Side-chain choices in a minibinder against a Bosea lysozyme inhibitor

The starting design is an 89-residue helical minibinder that rests its first and fourth helices against its target, a lysozyme inhibitor from Bosea. Every complex described here is modeled, and every outcome is a prediction drawn from those models, not a measurement.

Target sequence: MSVRRLSFAIAGALALMLTAPASAQAPNGGGRYLHDMLKQPTYREAWTRMVGKLGPREAWLKADQLSGPGGPSTIVTVGGQTFERVDTCKRHDCGDNRFYALFSPDGSEALGVLIQPGNIRFFGQPSEAQQRALVGP

Starting binder sequence: QEISEEDVTDLLLILVQLFQENSPPSARRRALRAAKRKAQSSNPIVKAAAEQLLEAVRTGDGSKAIRRLKREMERVKRRLRRRARRRGR

Co-folded model of the target and the binder:
């Protein structure tokens, strides 16, 4: 009779570590994509909390509805704190529908800005310095 | 002449503050004053972008100003990437 306890969890964790892409494991260096970041529960929860209730104009921002391209993340410093800055857009309409986000280093906090026709706003109440980082390069 | 990272960032922030839903009137007034100051810039790219932003305020349509500032930001990003590649080889 075999005991199915923490042994399979250990083996599963090792398999995940062996198969994890290097970019998904580089939170201090940037270079990863929002889709991959949101596979981590902490980042997905922070994102969902940041965007809150969304109307039809912004529904594409729901974590399970994000399908647009974005660039690899970069590391920015604001007021002595580092953030991972990442962007995305609405699939097939990226020229007019863009979103930029900052994640705290552990992914537990997120800030954002939506830029789309007739609907421009900040999410998460960023400070002015954080607003500059959101709209900057 | 080139637009600086600081100027394009300032103009994008002003745009968001002017067109943001439910912007407080005092914040909107400060942003409008900032746009007018940018329209007095000695840099002709900054001046033209600020004038287009002020036109967008008059018409209520920010779409052209957004597209212009997005293009200028992409130019800034390309310059920064080229400089980083040369330094890092």
């Amino acid at each position: 009779m075999s005991v199915r306890r923490l042994s399979f969890a250990i083996a599963g964790a090792l398999a995940l570590m062996l198969t994890a892409p290097a970019s998904a494991q580089a939170p201090n260096g940037g270079g990863r994509y929002l889709h991959d970041m949101l596979k981590q529960p902490t980042y997905r929860e922070a994102w969902t909390r940041m965007v809150g209730k969304l109307g039809p104009r912004e529904a594409w921002l729901k974590a399970d509805q994000l399908s647009g391209p974005g660039g690899p993340s970069t590391i920015v410093t604001v007021g002595g704190q580092t953030f991972e800055r990442v962007d995305t857009c609405k699939r097939h309409d990226c020229g007019d529908n863009r979103f930029y986000a900052l994640f705290s280093p552990d992914g537990s906090e997120a800030l954002g800005v939506l830029i789309q026709p007739g609907n421009i706003r900040f999410f998460g109440q960023p400070s002015e310095a954080q607003q500059r980082a959101l709209v900057g390069p | 002449q080139e637009i600086s990272e600081e100027d394009v960032t300032d103009l994008l922030l002003i745009l968001v503050q002017l067109f943001q839903e439910n912007s407080p009137p005092s914040a909107r007034r400060r942003a409008l004053r900032a746009a007018k100051r940018k329209a007095q810039s000695s840099n002709p790219i900054v001046k033209a972008a600020a004038e287009q932003l002020l036109e967008a305020v008059r018409t209520g349509d920010g779409s052209k100003a957004i597209r212009r500032l997005k293009r200028e930001m992409e130019r800034v990003k390309r310059r920064l990437r080229r400089r980083a590649r040369r330094r890092g080889r």

On binder helix 1, Val16 sits on a nonpolar patch of the target's strands, made of Val113, Ile115, Ile120 and Phe122. Binder Thr9, Leu12 and Leu13 lie along the target helix bearing Gln131, Arg132 and Val135, and binder Asp10 forms a salt bridge with that arginine. From helix 4, Ile66 meets target Ile115 and Ile120, Lys70 lies against target Arg98, and Met73, Lys77 and Leu80 gather around target Pro137. Each round makes one or two substitutions in the working design, the best binder so far, and is judged against it.

What does p.Leu13Gln do in helix 1? It scores far below the working design and is dropped. Leucine lies against target Gln131 and Arg132, whereas the glutamine variant cannot be placed reliably on the target, so its contacts are unknown. A polar amide may be a poor cover for the carbon-rich stems of those side chains.

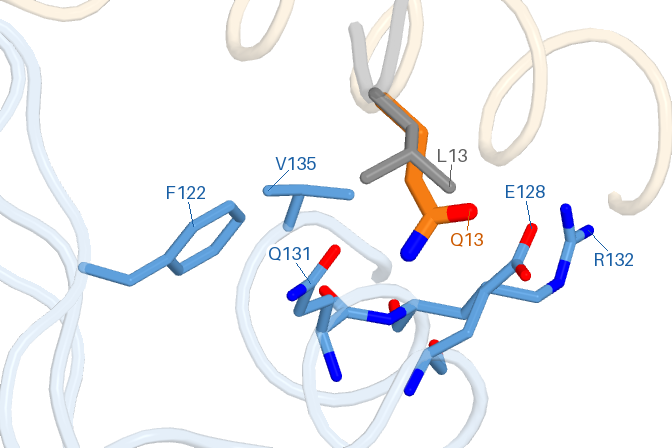
The p.Leu13Gln variant is overlaid on the earlier pose near target Gln131 and Arg132, with the old side chain gray, the new one orange and target residues blue. These views use one predicted model apiece and draw its polar contacts as dashes; the text goes by what most predictions agree on, which may be fewer bonds.

How does p.Gly62Asn fare in helix 4? It scores above the working design and replaces it. Glycine has no lasting contact with the target, while asparagine hydrogen-bonds to the backbone of target Gly118. Loops often leave backbone groups exposed, and reaching one with a short polar side chain probably explains the gain.

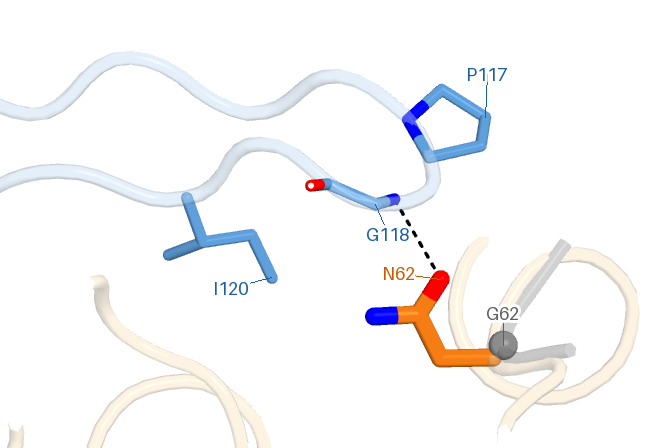
Substitution p.Gly62Asn is shown beside target Pro117, Gly118 and Ile120.

What comes of p.Leu12Met/p.Val16Leu, both in helix 1? The pair scores above the working design and is carried forward. Methionine keeps the contact with target Val135. At position 16, leucine retains target Val113 and Phe122, gives up Ile120 and picks up Ile115 and Val135. Binder Lys77 also loses its closeness to the positive target Arg85. Fuller nonpolar packing may help, but neither substitution can be credited alone.

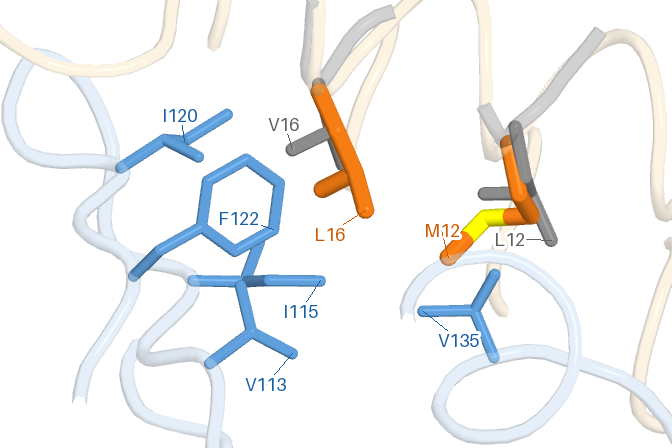
The pair p.Leu12Met/p.Val16Leu appears with target Val113, Ile115, Ile120, Phe122 and Val135.

Does p.Lys70Met in helix 4 change the standing? It scores about level, so Lys70 stays. Lysine touches target Gly95 and Arg98, bringing two positive charges together. Methionine removes that pairing and rests on target Arg98 and Ile115. The contacts do not explain why this brings no gain.

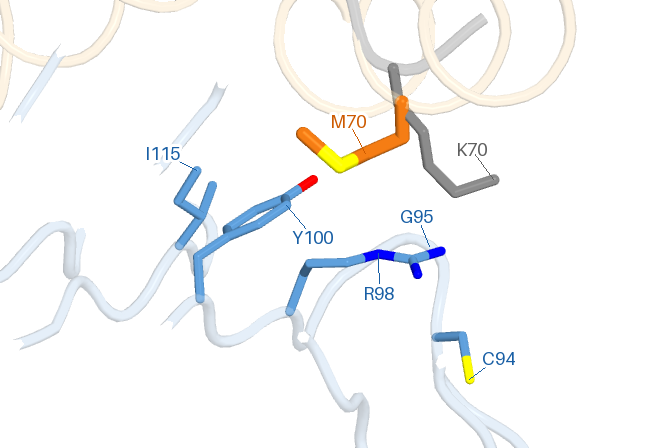
Target Gly95, Arg98 and Ile115 are drawn around p.Lys70Met.

Where does p.Leu16Val/p.Gln20Ala land? It scores above the working design and takes its place. The restored valine touches target Ile120 as well as all four residues that leucine reached. In the loop after helix 1, alanine keeps glutamine's contacts with target Ile120 and Phe122, and binder Asn22 now lies against Phe122 and hydrogen-bonds to its backbone. A smaller residue 20 may let the loop settle, though this round does not separate the two changes.

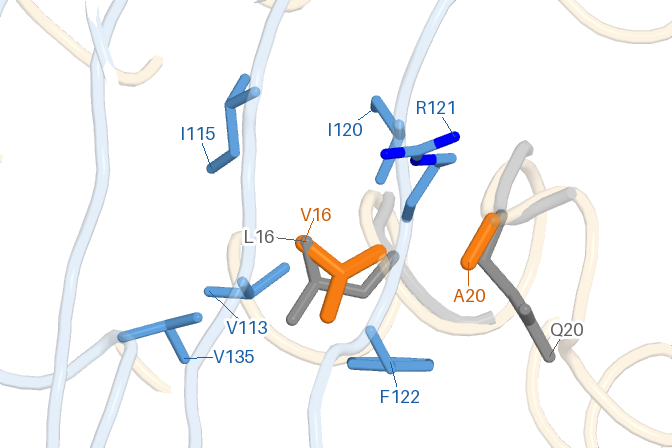
The pair p.Leu16Val/p.Gln20Ala is shown with target Val113, Ile115, Ile120, Phe122 and Val135.

What is the effect of p.Asp10Asn/p.Leu13Tyr in helix 1? The variant scores below the working design and is set aside. At position 10, the salt bridge to target Arg132 becomes a hydrogen bond. Tyrosine keeps leucine's partners and adds a hydrogen bond to target Glu128. Elsewhere, binder Arg67 pairs with target Asp96, while binder Val16 leaves target Val113. Either the lost charge or the bulky ring could outweigh the new bonds.

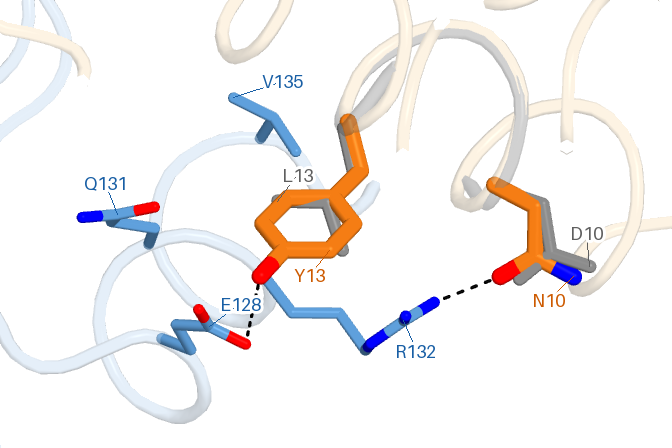
Target Glu128, Gln131 and Arg132 accompany p.Asp10Asn/p.Leu13Tyr.

How does the same helix take p.Leu13Val/p.Val16Ile? It scores much the same, and the working design stands. The shorter residue 13 keeps target Arg132 but loses Gln131, which isoleucine at 16 adds to valine's contacts. One branched nonpolar side chain may be covering ground that the other gives up.

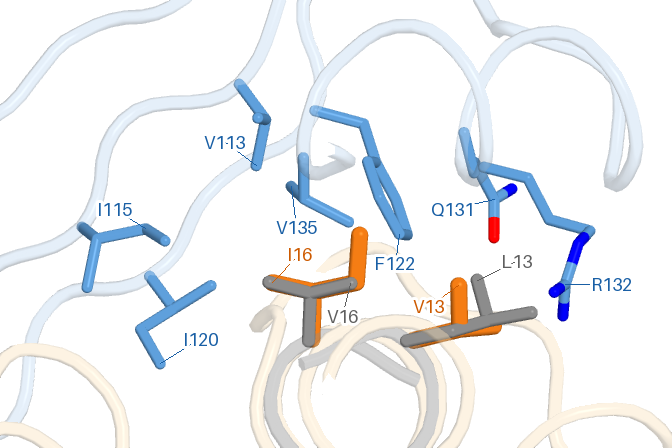
The pair p.Leu13Val/p.Val16Ile appears among target Ile120, Phe122, Gln131, Arg132 and Val135.

What happens with two aromatic rings in helix 1, p.Val16Phe/p.Gln17Phe? This variant scores far below the working design and is discarded. Phe16 meets target Ile120, Arg121 and Phe122, losing valine's hold on Val113, Ile115 and Val135. Phe17 only grazes target Gln131, where glutamine made a hydrogen bond. Binder Ala20 also loses its packing, and binder Glu21 its backbone bond to target Ile120. New contacts from binder Leu13 and Val76 to target Val135 and Pro137 do not compensate. The added bulk plausibly pries the binder loop away.

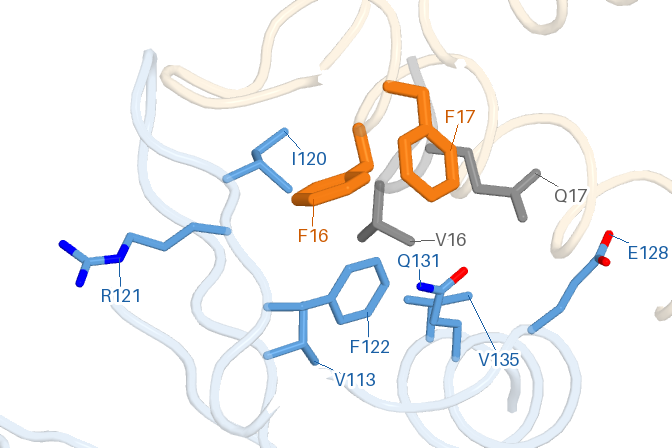
The pair p.Val16Phe/p.Gln17Phe is drawn with target Ile120, Arg121, Phe122 and Gln131.

How does p.Met12Gln/p.Glu21Tyr compare? It scores on a par with the working design and is not kept. Gln12 preserves the contact with target Val135 and adds hydrogen bonds to its backbone and to target Arg98. In the loop, Tyr21 keeps the backbone bond to target Ile120 but trades a salt bridge with Arg121 for a hydrogen bond. Helix 4 also gains contacts. Polar groups must shed water to bond, which may offset these additions.

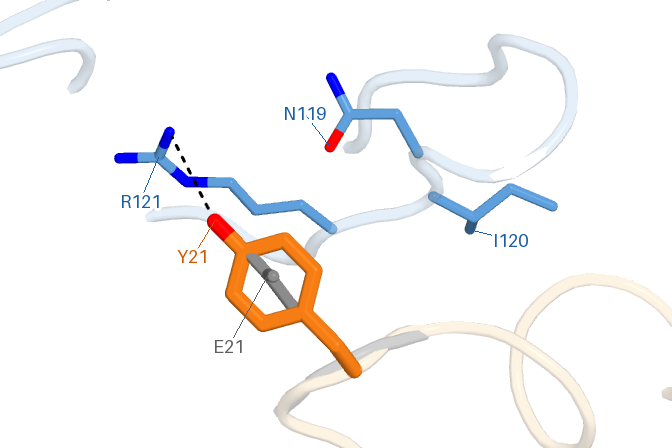
Substitution p.Glu21Tyr is shown beside target Asn119, Ile120 and Arg121.

Does reversing a charge with p.Glu5Lys matter? The variant scores about the same, so Glu5 remains. Either side chain, early in helix 1, rests on target Pro137, which suggests that this contact is indifferent to charge. A salt bridge also appears between binder Arg67 and target Asp96, without evident benefit.

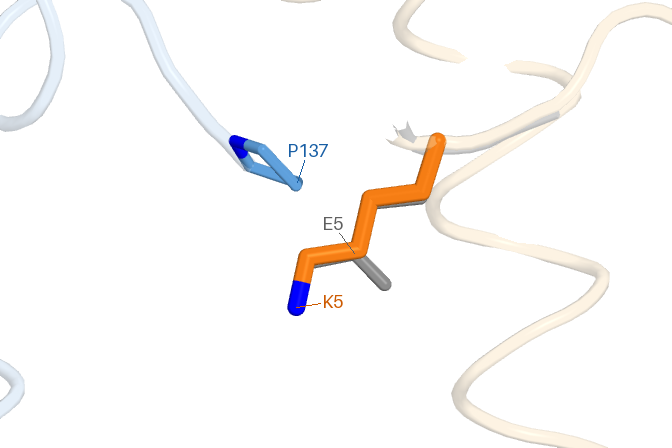
Target Pro137 is drawn next to p.Glu5Lys.

What does p.Ala20Leu do in the binder loop? It scores below the working design, and alanine is retained. Leucine adds target Arg121 to alanine's contacts, and binder Leu13 and Arg67 gain partners too. However, binder Val16 loses target Val113, Ile115 and Val135. The larger side chain seems to act as a wedge, lifting helix 1 off part of the nonpolar patch.

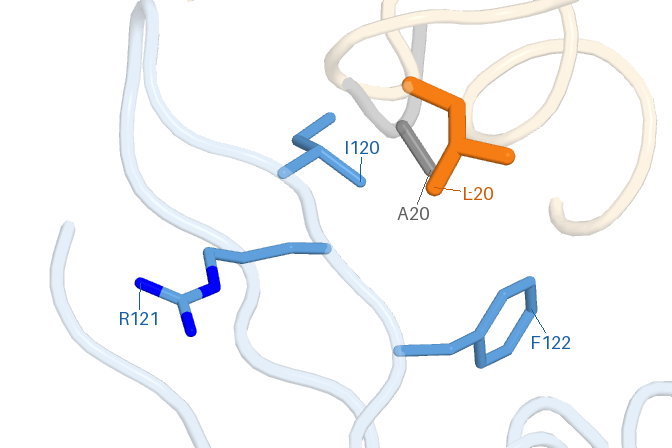
Substitution p.Ala20Leu appears with target Ile120, Arg121 and Phe122.

What follows from p.Leu15Gln/p.Arg67Asn, in helices 1 and 4? The pair scores about even and is left behind. Leu15 lies against target Ile120, whereas glutamine only brushes it and Ile115. Residue 67 skims the target loop at Asp96 in both forms, and binder Ile66 loses target Pro117. These contacts appear to be peripheral.

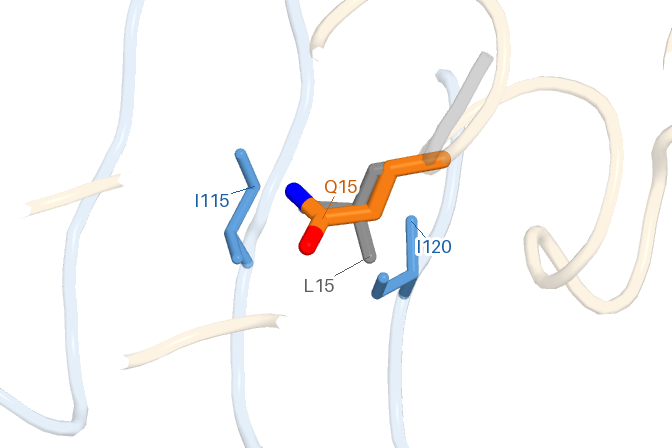
Target Ile115 and Ile120 are shown with p.Leu15Gln.

How does p.Lys77Arg play out in helix 4? It scores level with the working design, which keeps lysine. Both residues lean on target Pro137, and the nearby positive charge simply changes from target Arg98 to target Arg85. One repulsion probably replaces another.

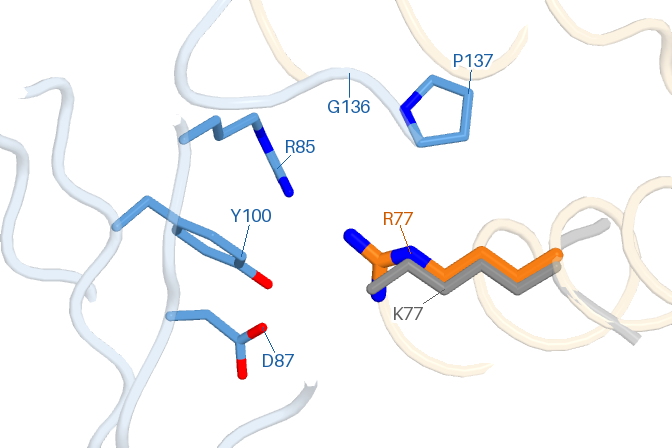
Substitution p.Lys77Arg is drawn near target Arg85, Asp87 and Pro137.

What is the result of p.Glu6Arg/p.Asn62Tyr? It scores neither clearly above nor below, and is not adopted. Residue 6 in helix 1 hardly reaches target Arg132 either way. Tyrosine keeps the bond to target Gly118, adds others to the backbone of Gln116 and Asn119, and covers Gly118 and Ile120. Binder Leu15, Val16 and Ser63 each give up some packing, however, which may cancel the local gain.

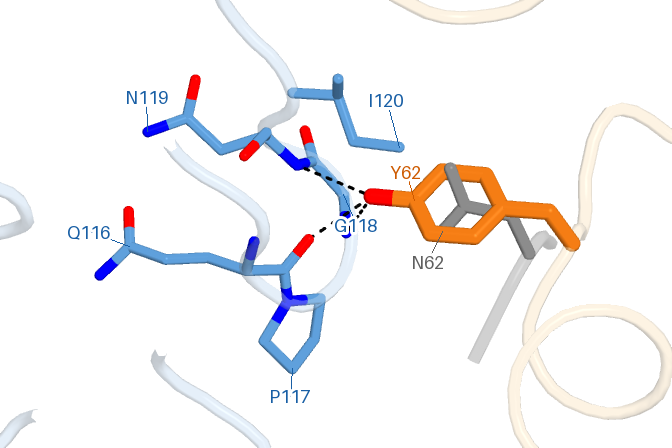
Substitution p.Asn62Tyr appears beside the target stretch from Gln116 to Ile120.

Where does p.Glu6Gln/p.Asp10Leu leave the design? It scores about the same, and both helix 1 acids stay. Position 6 remains at the fringe of target Arg132, and leucine at 10 replaces the salt bridge with a glancing touch. That bridge therefore looks dispensable, hinting that tyrosine was the costlier part of p.Asp10Asn/p.Leu13Tyr, though no variant isolates it.

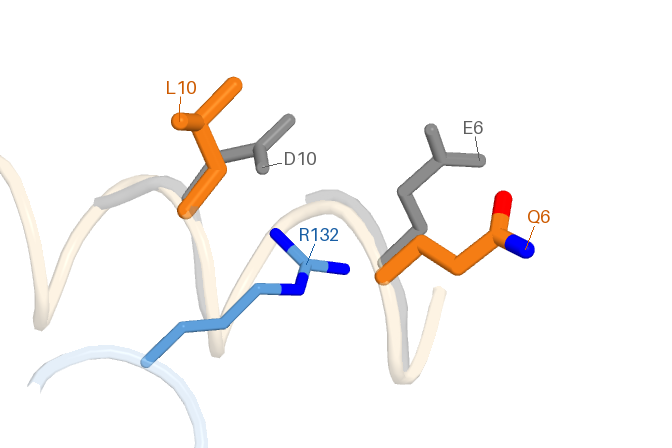
Target Arg132 is shown with p.Glu6Gln/p.Asp10Leu.

What about removing two positive charges from helix 4 with p.Arg67Met/p.Lys77Asn? The variant scores alongside the working design and is passed over. Met67 settles on target Gly95, where arginine only skimmed Asp96. Asn77 escapes the charge of target Arg98 but nearly lets go of Pro137. Small gains and losses may balance.

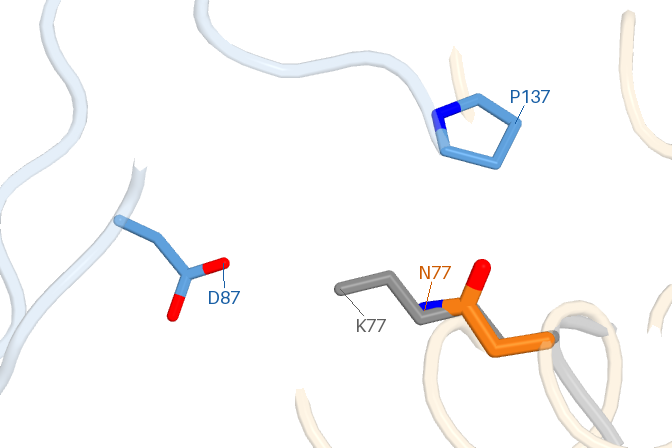
Substitution p.Lys77Asn is drawn with target Asp87 and Pro137.

Does p.Ser63Phe/p.Glu74Lys, also in helix 4, make a difference? It scores roughly even, so neither change is kept. Phenylalanine touches target Pro117 just as serine does, finding no further partner for its ring. Residue 74 makes no persistent target contact with either charge.

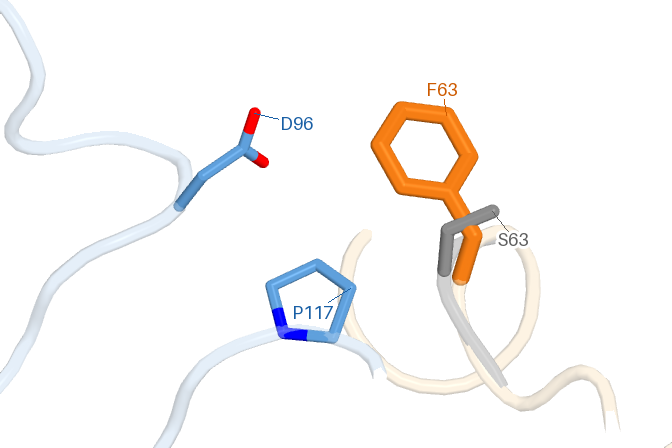
Target Asp96 and Pro117 appear beside p.Ser63Phe.

How does p.Glu6Lys/p.Asn22Gln turn out? It scores level, leaving the working design unchanged. Lys6 puts a positive charge near target Arg132, which glutamate scarcely touched. In the loop, Gln22 keeps asparagine's packing and backbone bond with target Phe122 and reaches Arg121, as binder Glu21 stops packing there. Binder Gln17 and Arg67 gain contacts as well. Either amide seems able to serve at position 22.

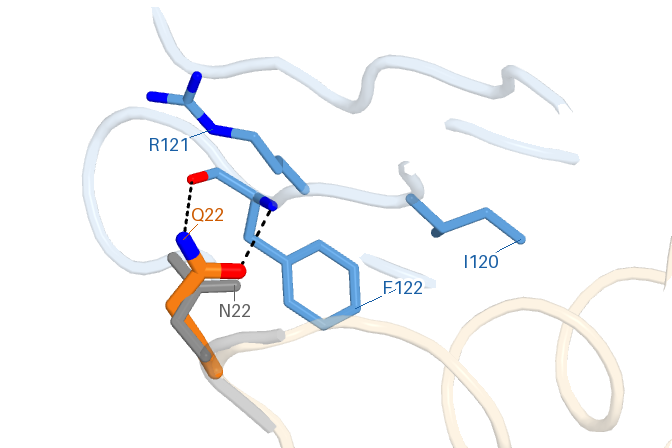
Substitution p.Asn22Gln is shown with target Ile120, Arg121 and Phe122.

The best design of the series carries p.Leu12Met/p.Gln20Ala/p.Gly62Asn, with position 16 back at valine. It scores far above the starting design, and its interface is predicted with confidence.

Final binder sequence: QEISEEDVTDLMLILVQLFAENSPPSARRRALRAAKRKAQSSNPIVKAAAEQLLEAVRTGDNSKAIRRLKREMERVKRRLRRRARRRGR

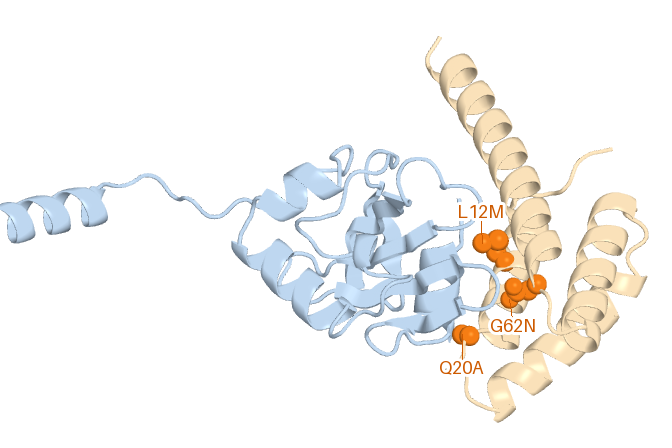
The whole final complex shows the target in pale blue and the binder in pale orange, with side chains that differ from the start as orange spheres.

Against this target, the predictions favor a compact nonpolar center on binder helix 1. Position 16 suits valine, isoleucine or leucine over the target patch of Val113, Ile115, Ile120, Phe122 and Val135. Position 13 suits an aliphatic residue such as leucine against target Gln131 and Arg132, while position 12 seems more permissive. Around that center, the models favor hydrogen bonds to the target's backbone: from binder Asn62 to Gly118, the only gain traced to a single substitution, and from binder residues 21 and 22 to Ile120 and Phe122, next to a small alanine at 20.

The predictions argue against glutamine at binder position 13, leucine at 20, paired phenylalanines at 16 and 17, and Tyr13 combined with Asn10. Charge changes at the rim make little difference, and extra contacts bring no predicted gain in binding when they come at the expense of the packing around binder Val16.